# Antibody Fv variants against an Actinomycetota metal-sensitive transcriptional regulator

The target is a metal-sensitive transcriptional regulator from Actinomycetota: MATTASTPPTREQIMVRLRRAEGQLRGVQRMLDKNAACEDVLVQLAAVTAALDQVGLHLIGERLRQCQQADGTMCSEELEQGLSTLLRHTRLSR

The starting Fv, with heavy (HC) and light (LC) chains each numbered sequentially: VH: QVQLVESGGGVVRPGRSLRLSCAASGFTFSSYKMNWVRQAPGKGLEWVAYIGIDSSDKYYRDSVKGRFTISRDDSKNTLYLQMNSLRTEDTAVYYCARSGPGDEEDPEYDNAMDVWGLGTTVTVSS VL: DIVMTQSPLSLSVTPGEPASISCRSSQSLNPDGTVAQLDWYLQKPGHSPQLLIYLVIQEASGVPDRFSGSGSGTEYTLKISRVEAEDVGVYYCMQDEQFPYTFGQGTKLEIK

The predicted pose of the binder on its target:
Amino acid sequence: MATTASTPPTREQIMVRLRRAEGQLRGVQRMLDKNAACEDVLVQLAAVTAALDQVGLHLIGERLRQCQQADGTMCSEELEQGLSTLLRHTRLSR
Amino acid sequence: QVQLVESGGGVVRPGRSLRLSCAASGFTFSSYKMNWVRQAPGKGLEWVAYIGIDSSDKYYRDSVKGRFTISRDDSKNTLYLQMNSLRTEDTAVYYCARSGPGDEEDPEYDNAMDVWGLGTTVTVSS
Amino acid sequence: DIVMTQSPLSLSVTPGEPASISCRSSQSLNPDGTVAQLDWYLQKPGHSPQLLIYLVIQEASGVPDRFSGSGSGTEYTLKISRVEAEDVGVYYCMQDEQFPYTFGQGTKLEIK
Repeated sequence: MATTASTPPTREQIMVRLRRAEGQLRGVQRMLDKNAACEDVLVQLAAVTAALDQVGLHLIGERLRQCQQADGTMCSEELEQGLSTLLRHTRLSR
Repeated sequence: QVQLVESGGGVVRPGRSLRLSCAASGFTFSSYKMNWVRQAPGKGLEWVAYIGIDSSDKYYRDSVKGRFTISRDDSKNTLYLQMNSLRTEDTAVYYCARSGPGDEEDPEYDNAMDVWGLGTTVTVSS
Repeated sequence: DIVMTQSPLSLSVTPGEPASISCRSSQSLNPDGTVAQLDWYLQKPGHSPQLLIYLVIQEASGVPDRFSGSGSGTEYTLKISRVEAEDVGVYYCMQDEQFPYTFGQGTKLEIK
């Protein structure tokens, strides 16, 4: 694997992060069934939320990379859309 | 039934070699990442080596690099550990352990070791 | 290498009472804040290790629901809500975030 701009590990990590988030949510349900402390539950929910945010960032990043590769001149509309989507969905103030 | 059975342990003098084998059954061996973990007498667990589903994907703890080689033969459902230049501090029970599926797109992908063998004892003494 | 440090190293518990084992890593196991890769194993006397918990909170197949995990960053905990005689053994945390994979020193649990 020669370049970081086209790294397959980023795409592979999207699926791993999603599956881990899914499993963690099931684990949180079991924690609630066992009356786990609120703080312990919230810590795991924060980890799930962060994992999903990373998936979103990777999806946007992958789209922007594809845009650059397909046409060196212009995906400017797609880049603007990707950036707008990122800003709307990134947990900046959460 | 999912099972791992180690063999090849023994008593040897320092500087000699041993080859450990781990026979797998009850699952699709070629789809799983594999590890060796050892435990010196009266001590804790120590990870030794890893091999992915791609046989070139190998990692070792520093103290065994250059001396130990992990390998797998998927046609025989067998994991190997070639141990050269053995030292007294290599004395331990050696466990074969399966990690989760090696395909990152598999919904059960994970690195935790969910199946362990019974272990084989390696004793290195003068 | 990520150093895993367990406390206590030995624990004596009255049957039916809760138990708690701590594991600290020398660096964050979830540096981007996502799901950490931290597992717990039990080695009963005379047996091979068995997986109890993976990805901090997820129970392995066949593990009783009295076992639970929690934590993030550099601090993780295994709890047993009601200790039973069959829970005797040595408990290990392990990180599989990066190579080399590393175990804690182990916590020996005994019945009082």

Every structure and binding outcome here comes from computation rather than experiment.

## LC E to R at position 59

Changing LC E to R at position 59 is expected to reduce affinity sharply. In CDR-L2, the glutamate forms a salt bridge with target K34, whereas the arginine candidate cannot be placed reliably. Reversing the charge probably turns attraction into repulsion.

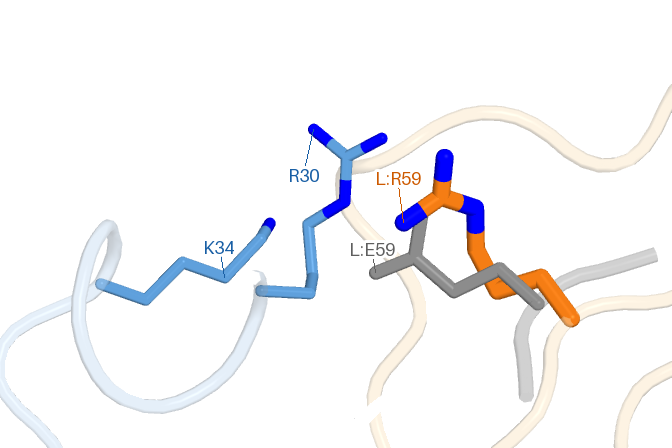
LC E to R at position 59 near target R30 and K34, with the old side chain gray, the new one orange and target residues blue. Throughout, dashed lines are the polar contacts of just the one model drawn; the text follows the consensus of the predictions, so the two can differ.

## LC V to K at position 35

LC V to K at position 35 is expected to reduce affinity greatly. This CDR-L1 valine rests against target Q24 and A47, and lysine leaves no convincing binding mode. Partly burying a charge there is likely costly.

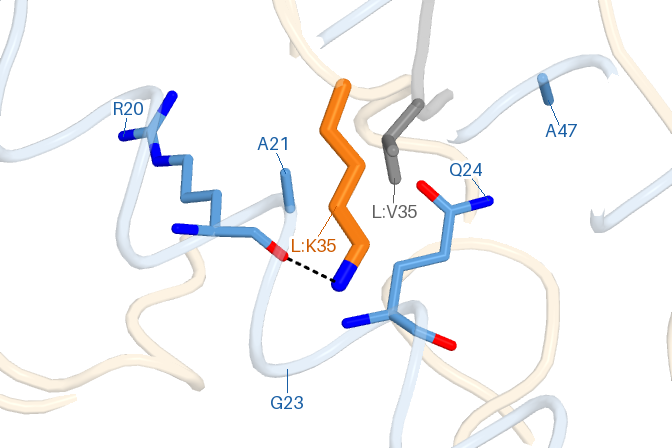
LC V to K at position 35, with target R20, Q24 and A47.

## HC P to E at position 107

HC P to E at position 107 is expected to enhance affinity, and this candidate becomes the best design so far. The CDR-H3 proline lies against target R19, which the glutamate only grazes. Meanwhile HC Y109 gains a backbone hydrogen bond to target R20, and HC E104 loses its contacts, including an unfavorable approach to target E12. The benefit may therefore come from loop rearrangement.

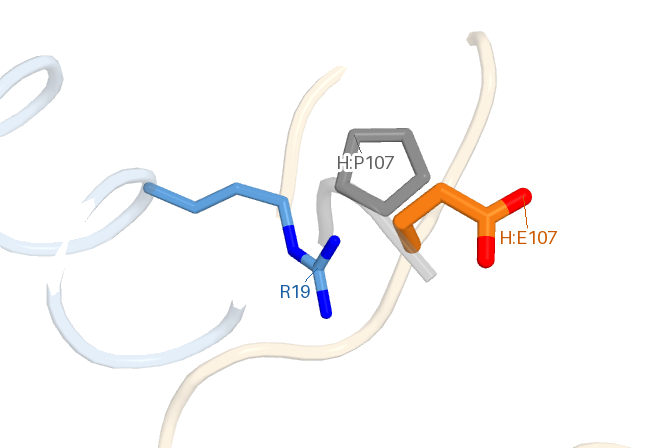
HC P to E at position 107 beside target R19.

## LC V to S at position 56 and Q to L at position 58

Together, LC V to S at position 56 and Q to L at position 58 are expected to reduce affinity severely. In CDR-L2, LC V56 brushes target Q44, while LC Q58 contacts target G23 and hydrogen-bonds to Q24. The pair yields no dependable complex. Leucine cannot make that hydrogen bond, but either mutation could be responsible.

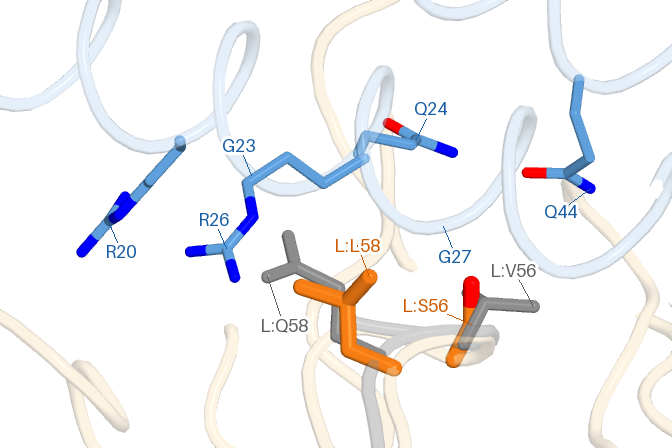
LC V to S at position 56 and Q to L at position 58, with target G23, Q24 and Q44.

## LC T to D at position 34

Predicted affinity holds level with LC T to D at position 34, so threonine stays. Its contacts with target A50, A51 and Q54 give way to salt bridges with R17 and R20. The new charge pairing seems to offset the lost packing.

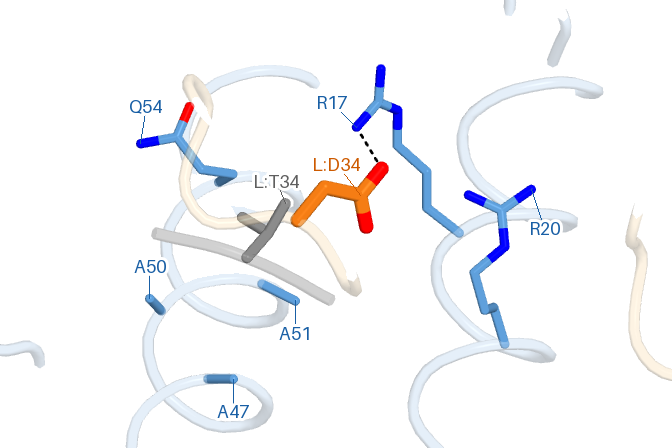
LC T to D at position 34 among target R17, R20, A50, A51 and Q54.

## LC L to I at position 55

LC L to I at position 55 is expected to leave affinity unchanged and is not kept. The side chain contact moves from target R20 to Q24, while the backbone hydrogen bond to Q24 survives. Either isomer apparently fits.

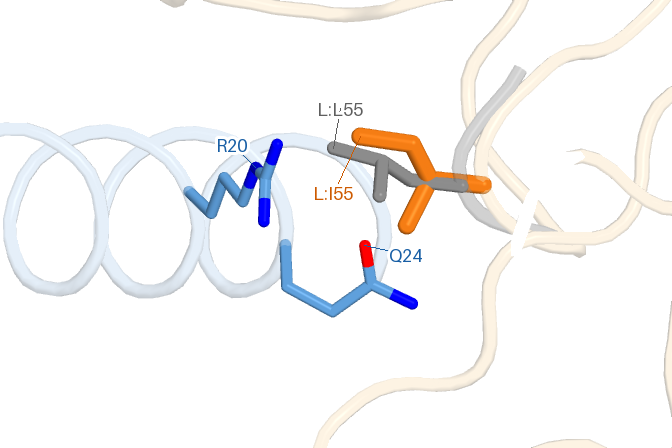
LC L to I at position 55 beside target R20 and Q24.

## LC V to N at position 35

A large reduction in affinity is expected from LC V to N at position 35. Valine sits against target Q24 and A47, but with asparagine the Fv finds no credible placement. Taken with the lysine result, this suggests a need for a nonpolar side chain.

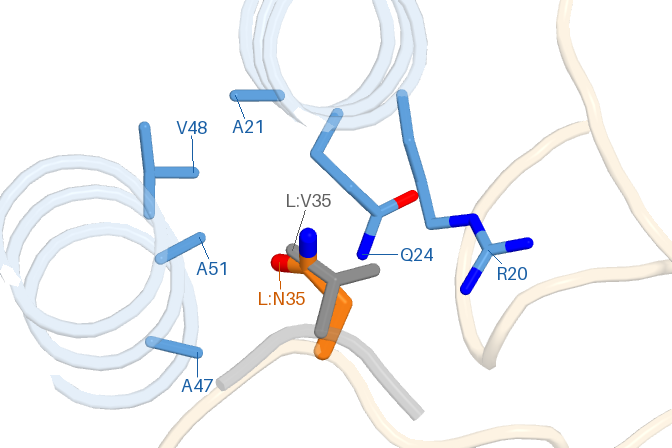
LC V to N at position 35, with target Q24, A47, V48 and A51.

## HC Y to I at position 109

HC Y to I at position 109 makes little difference to expected affinity, so tyrosine remains. It contacts target V16 and R19 and makes a backbone hydrogen bond to R20, whereas isoleucine holds no lasting contact. A new hydrogen bond from LC Q58 to the target G23 backbone may compensate.

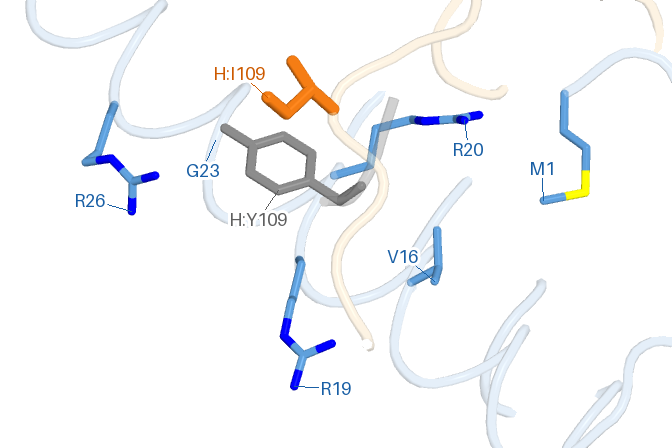
HC Y to I at position 109, with target V16, R19 and R20.

## LC V to T at position 56 and I to S at position 57

Combining LC V to T at position 56 with I to S at position 57 is expected to reduce affinity drastically. LC I57 nestles among target Q24, G27, V28, M31 and Q44, while LC V56 only skims Q44. No trustworthy complex emerges afterward. Small, polar serine plausibly leaves that patch unfilled, though its effect is not isolated.

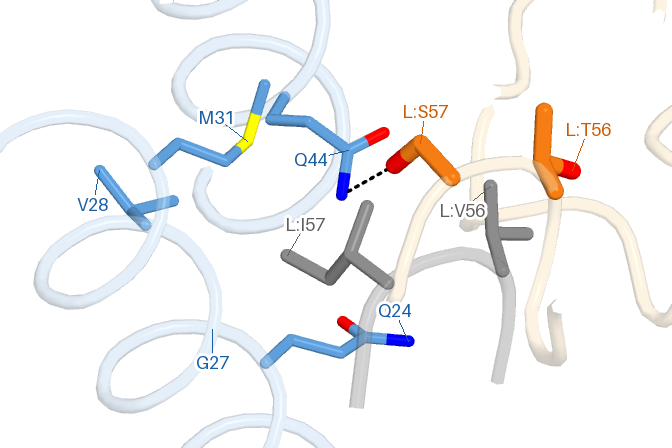
LC V to T at position 56 and I to S at position 57, with target Q24, G27, V28, M31 and Q44.

## HC Y to T at position 109

With HC Y to T at position 109, affinity is expected to stay about the same, and the mutation is dropped. Threonine loses the tyrosine's contacts, while HC D110 gains a salt bridge to target R20. As with isoleucine, the aromatic ring looks dispensable.

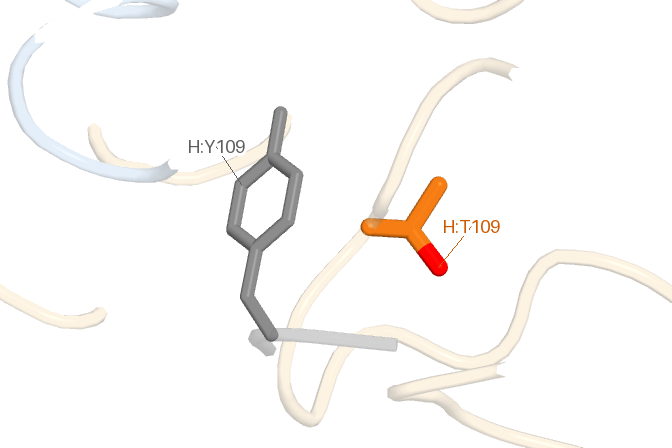
HC Y to T at position 109, with the old binder overlaid on the new pose and no target residue near enough to draw.

## LC G to F at position 33

LC G to F at position 33 is expected to reduce affinity. Like the glycine, phenylalanine only brushes target A46, A47 and A50, adding a faint contact with A51. Neighboring LC T34 loses its packing against target A50 and A51, so the ring may push CDR-L1 away.

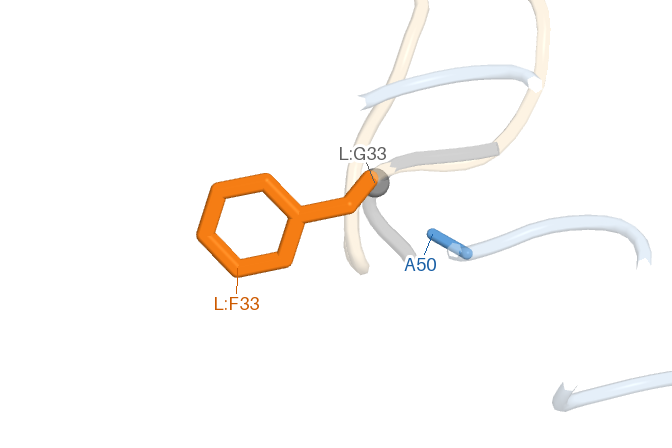
LC G to F at position 33 beside target A50.

## LC T to D at position 34 and V to I at position 35

Pairing LC T to D at position 34 with V to I at position 35 is expected to enhance affinity, and both are carried forward. The aspartate trades threonine's packing for a salt bridge with target R17. Isoleucine keeps target Q24 and reaches R20 and A51 instead of A47. The Fv shifts, and LC Q58 gains hydrogen bonds to target R30 and the G23 backbone. Aspartate alone is neutral, so the larger hydrophobe probably helps, by itself or through the combination.

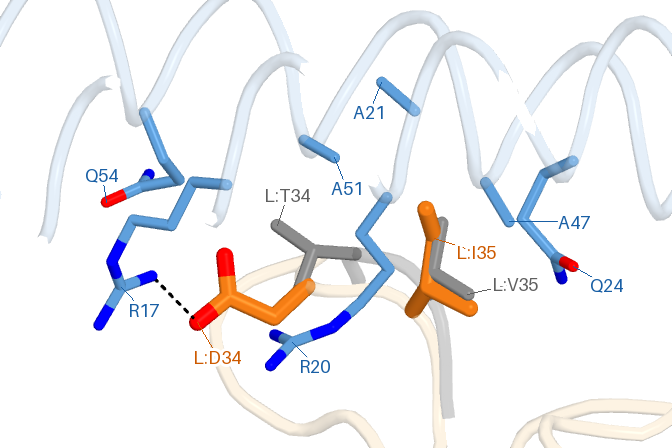
LC T to D at position 34 and V to I at position 35, with target R17, R20, Q24 and A51.

## LC E to T at position 97

No appreciable affinity change is expected from LC E to T at position 97, which is not retained. Neither residue steadily engages the target from this CDR-L3 site.

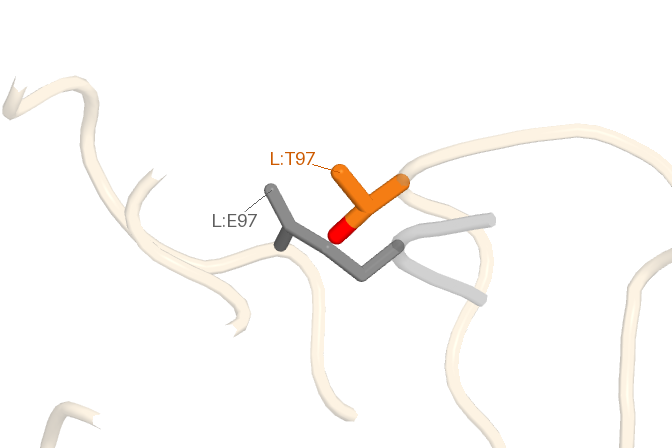
LC E to T at position 97, with no target residue close enough to show.

## LC G to A at position 33

LC G to A at position 33 is expected to enhance affinity and joins the best design so far. Glycine's backbone hydrogen bond with target A51 gives way to packing against A50 and Q54, and LC D32 gains contacts with target R17 and Q54. A methyl group seems to fit where phenylalanine, in the earlier loop sequence, does not.

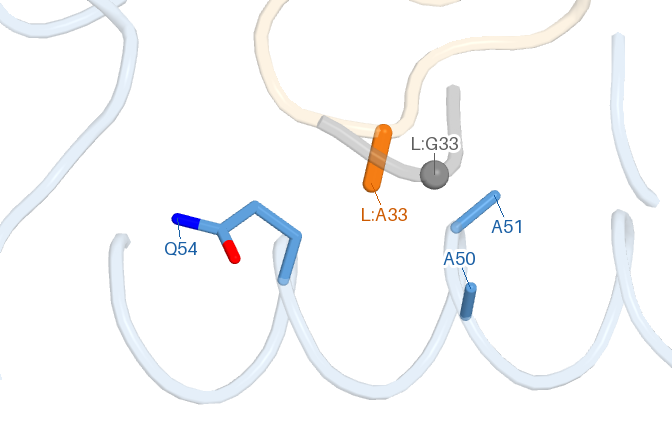
LC G to A at position 33, with target A50, A51 and Q54.

## HC E to F at position 108

Reduced affinity is expected from HC E to F at position 108. Phenylalanine leans on target R19, but the backbone hydrogen bonds from HC positions 108 and 109 to target R20 disappear. The new packing apparently fails to repay that loss.

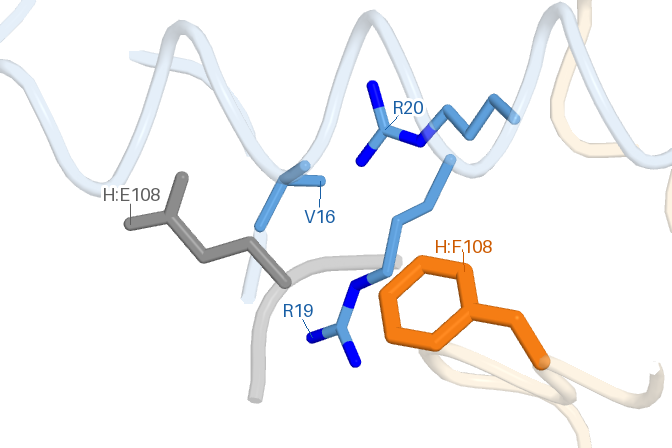
HC E to F at position 108 near target V16, R19 and R20, with the old binder overlaid on the new pose.

## LC Q to W at position 37

LC Q to W at position 37 is expected to reduce affinity. Tryptophan presses against target R20, which glutamine scarcely reaches. However, the Fv shifts, and LC D32 loses its hold on target R17, which pairs with HC E107 instead. The bulky ring probably displaces CDR-L1.

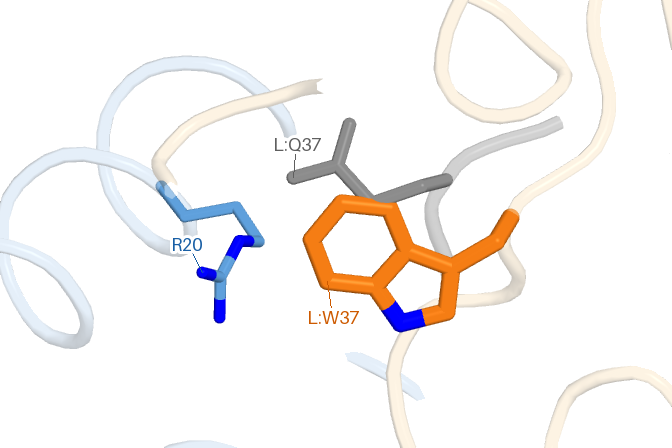
LC Q to W at position 37 beside target R20.

## HC E to W at position 105 and LC D to Q at position 34

HC E to W at position 105 plus LC D to Q at position 34 is expected to leave affinity much the same, and neither is kept. HC position 105 makes no stable contact either way. The glutamine still touches target R17 but lacks aspartate's salt bridge to R20, perhaps offset by a new one between HC D106 and target R19.

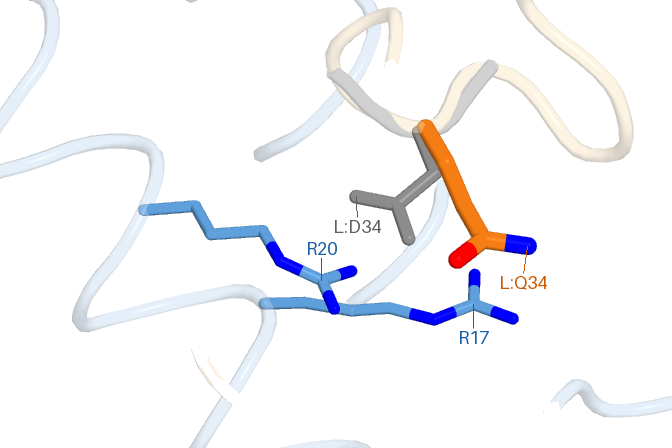
LC D to Q at position 34, with target R17 and R20.

## What the predictions favor

The best design overall: VH: QVQLVESGGGVVRPGRSLRLSCAASGFTFSSYKMNWVRQAPGKGLEWVAYIGIDSSDKYYRDSVKGRFTISRDDSKNTLYLQMNSLRTEDTAVYYCARSGPGDEEDEEYDNAMDVWGLGTTVTVSS VL: DIVMTQSPLSLSVTPGEPASISCRSSQSLNPDADIAQLDWYLQKPGHSPQLLIYLVIQEASGVPDRFSGSGSGTEYTLKISRVEAEDVGVYYCMQDEQFPYTFGQGTKLEIK

It carries HC P to E at position 107, with LC G to A at position 33, T to D at position 34 and V to I at position 35. Together these are expected to enhance affinity greatly over the start, with moderate confidence in the modelled interface.

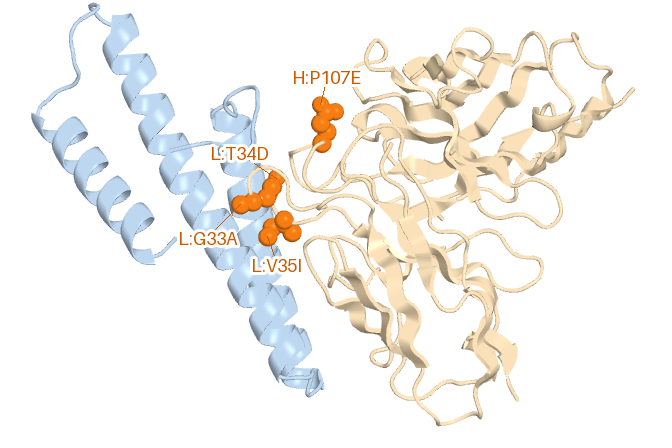
The final complex, with the target pale blue, the binder pale orange and side chains that differ from the start as orange spheres.

The predictions favor an interface carried mainly by the light chain. In CDR-L1, they favor a small alanine at position 33 and a branched hydrophobe at 35. Acidic LC D32 and D34 face target R17 and R20, although position 34 tolerates neutral polar residues. In CDR-L2, they favor keeping hydrophobic LC I57 against target G27 and M31, hydrogen-bonding LC Q58 by target Q24, and acidic LC E59 beside target R30 and K34. CDR-H3 contributes backbone hydrogen bonds to target R20, with glutamate preferred at HC 107 and 108 and some latitude at HC 109.

They disfavor a positive charge at LC 59, polar or charged residues at LC 35, paired CDR-L2 changes that remove LC I57 or Q58, and bulky aromatics at LC 33, LC 37 or HC 108.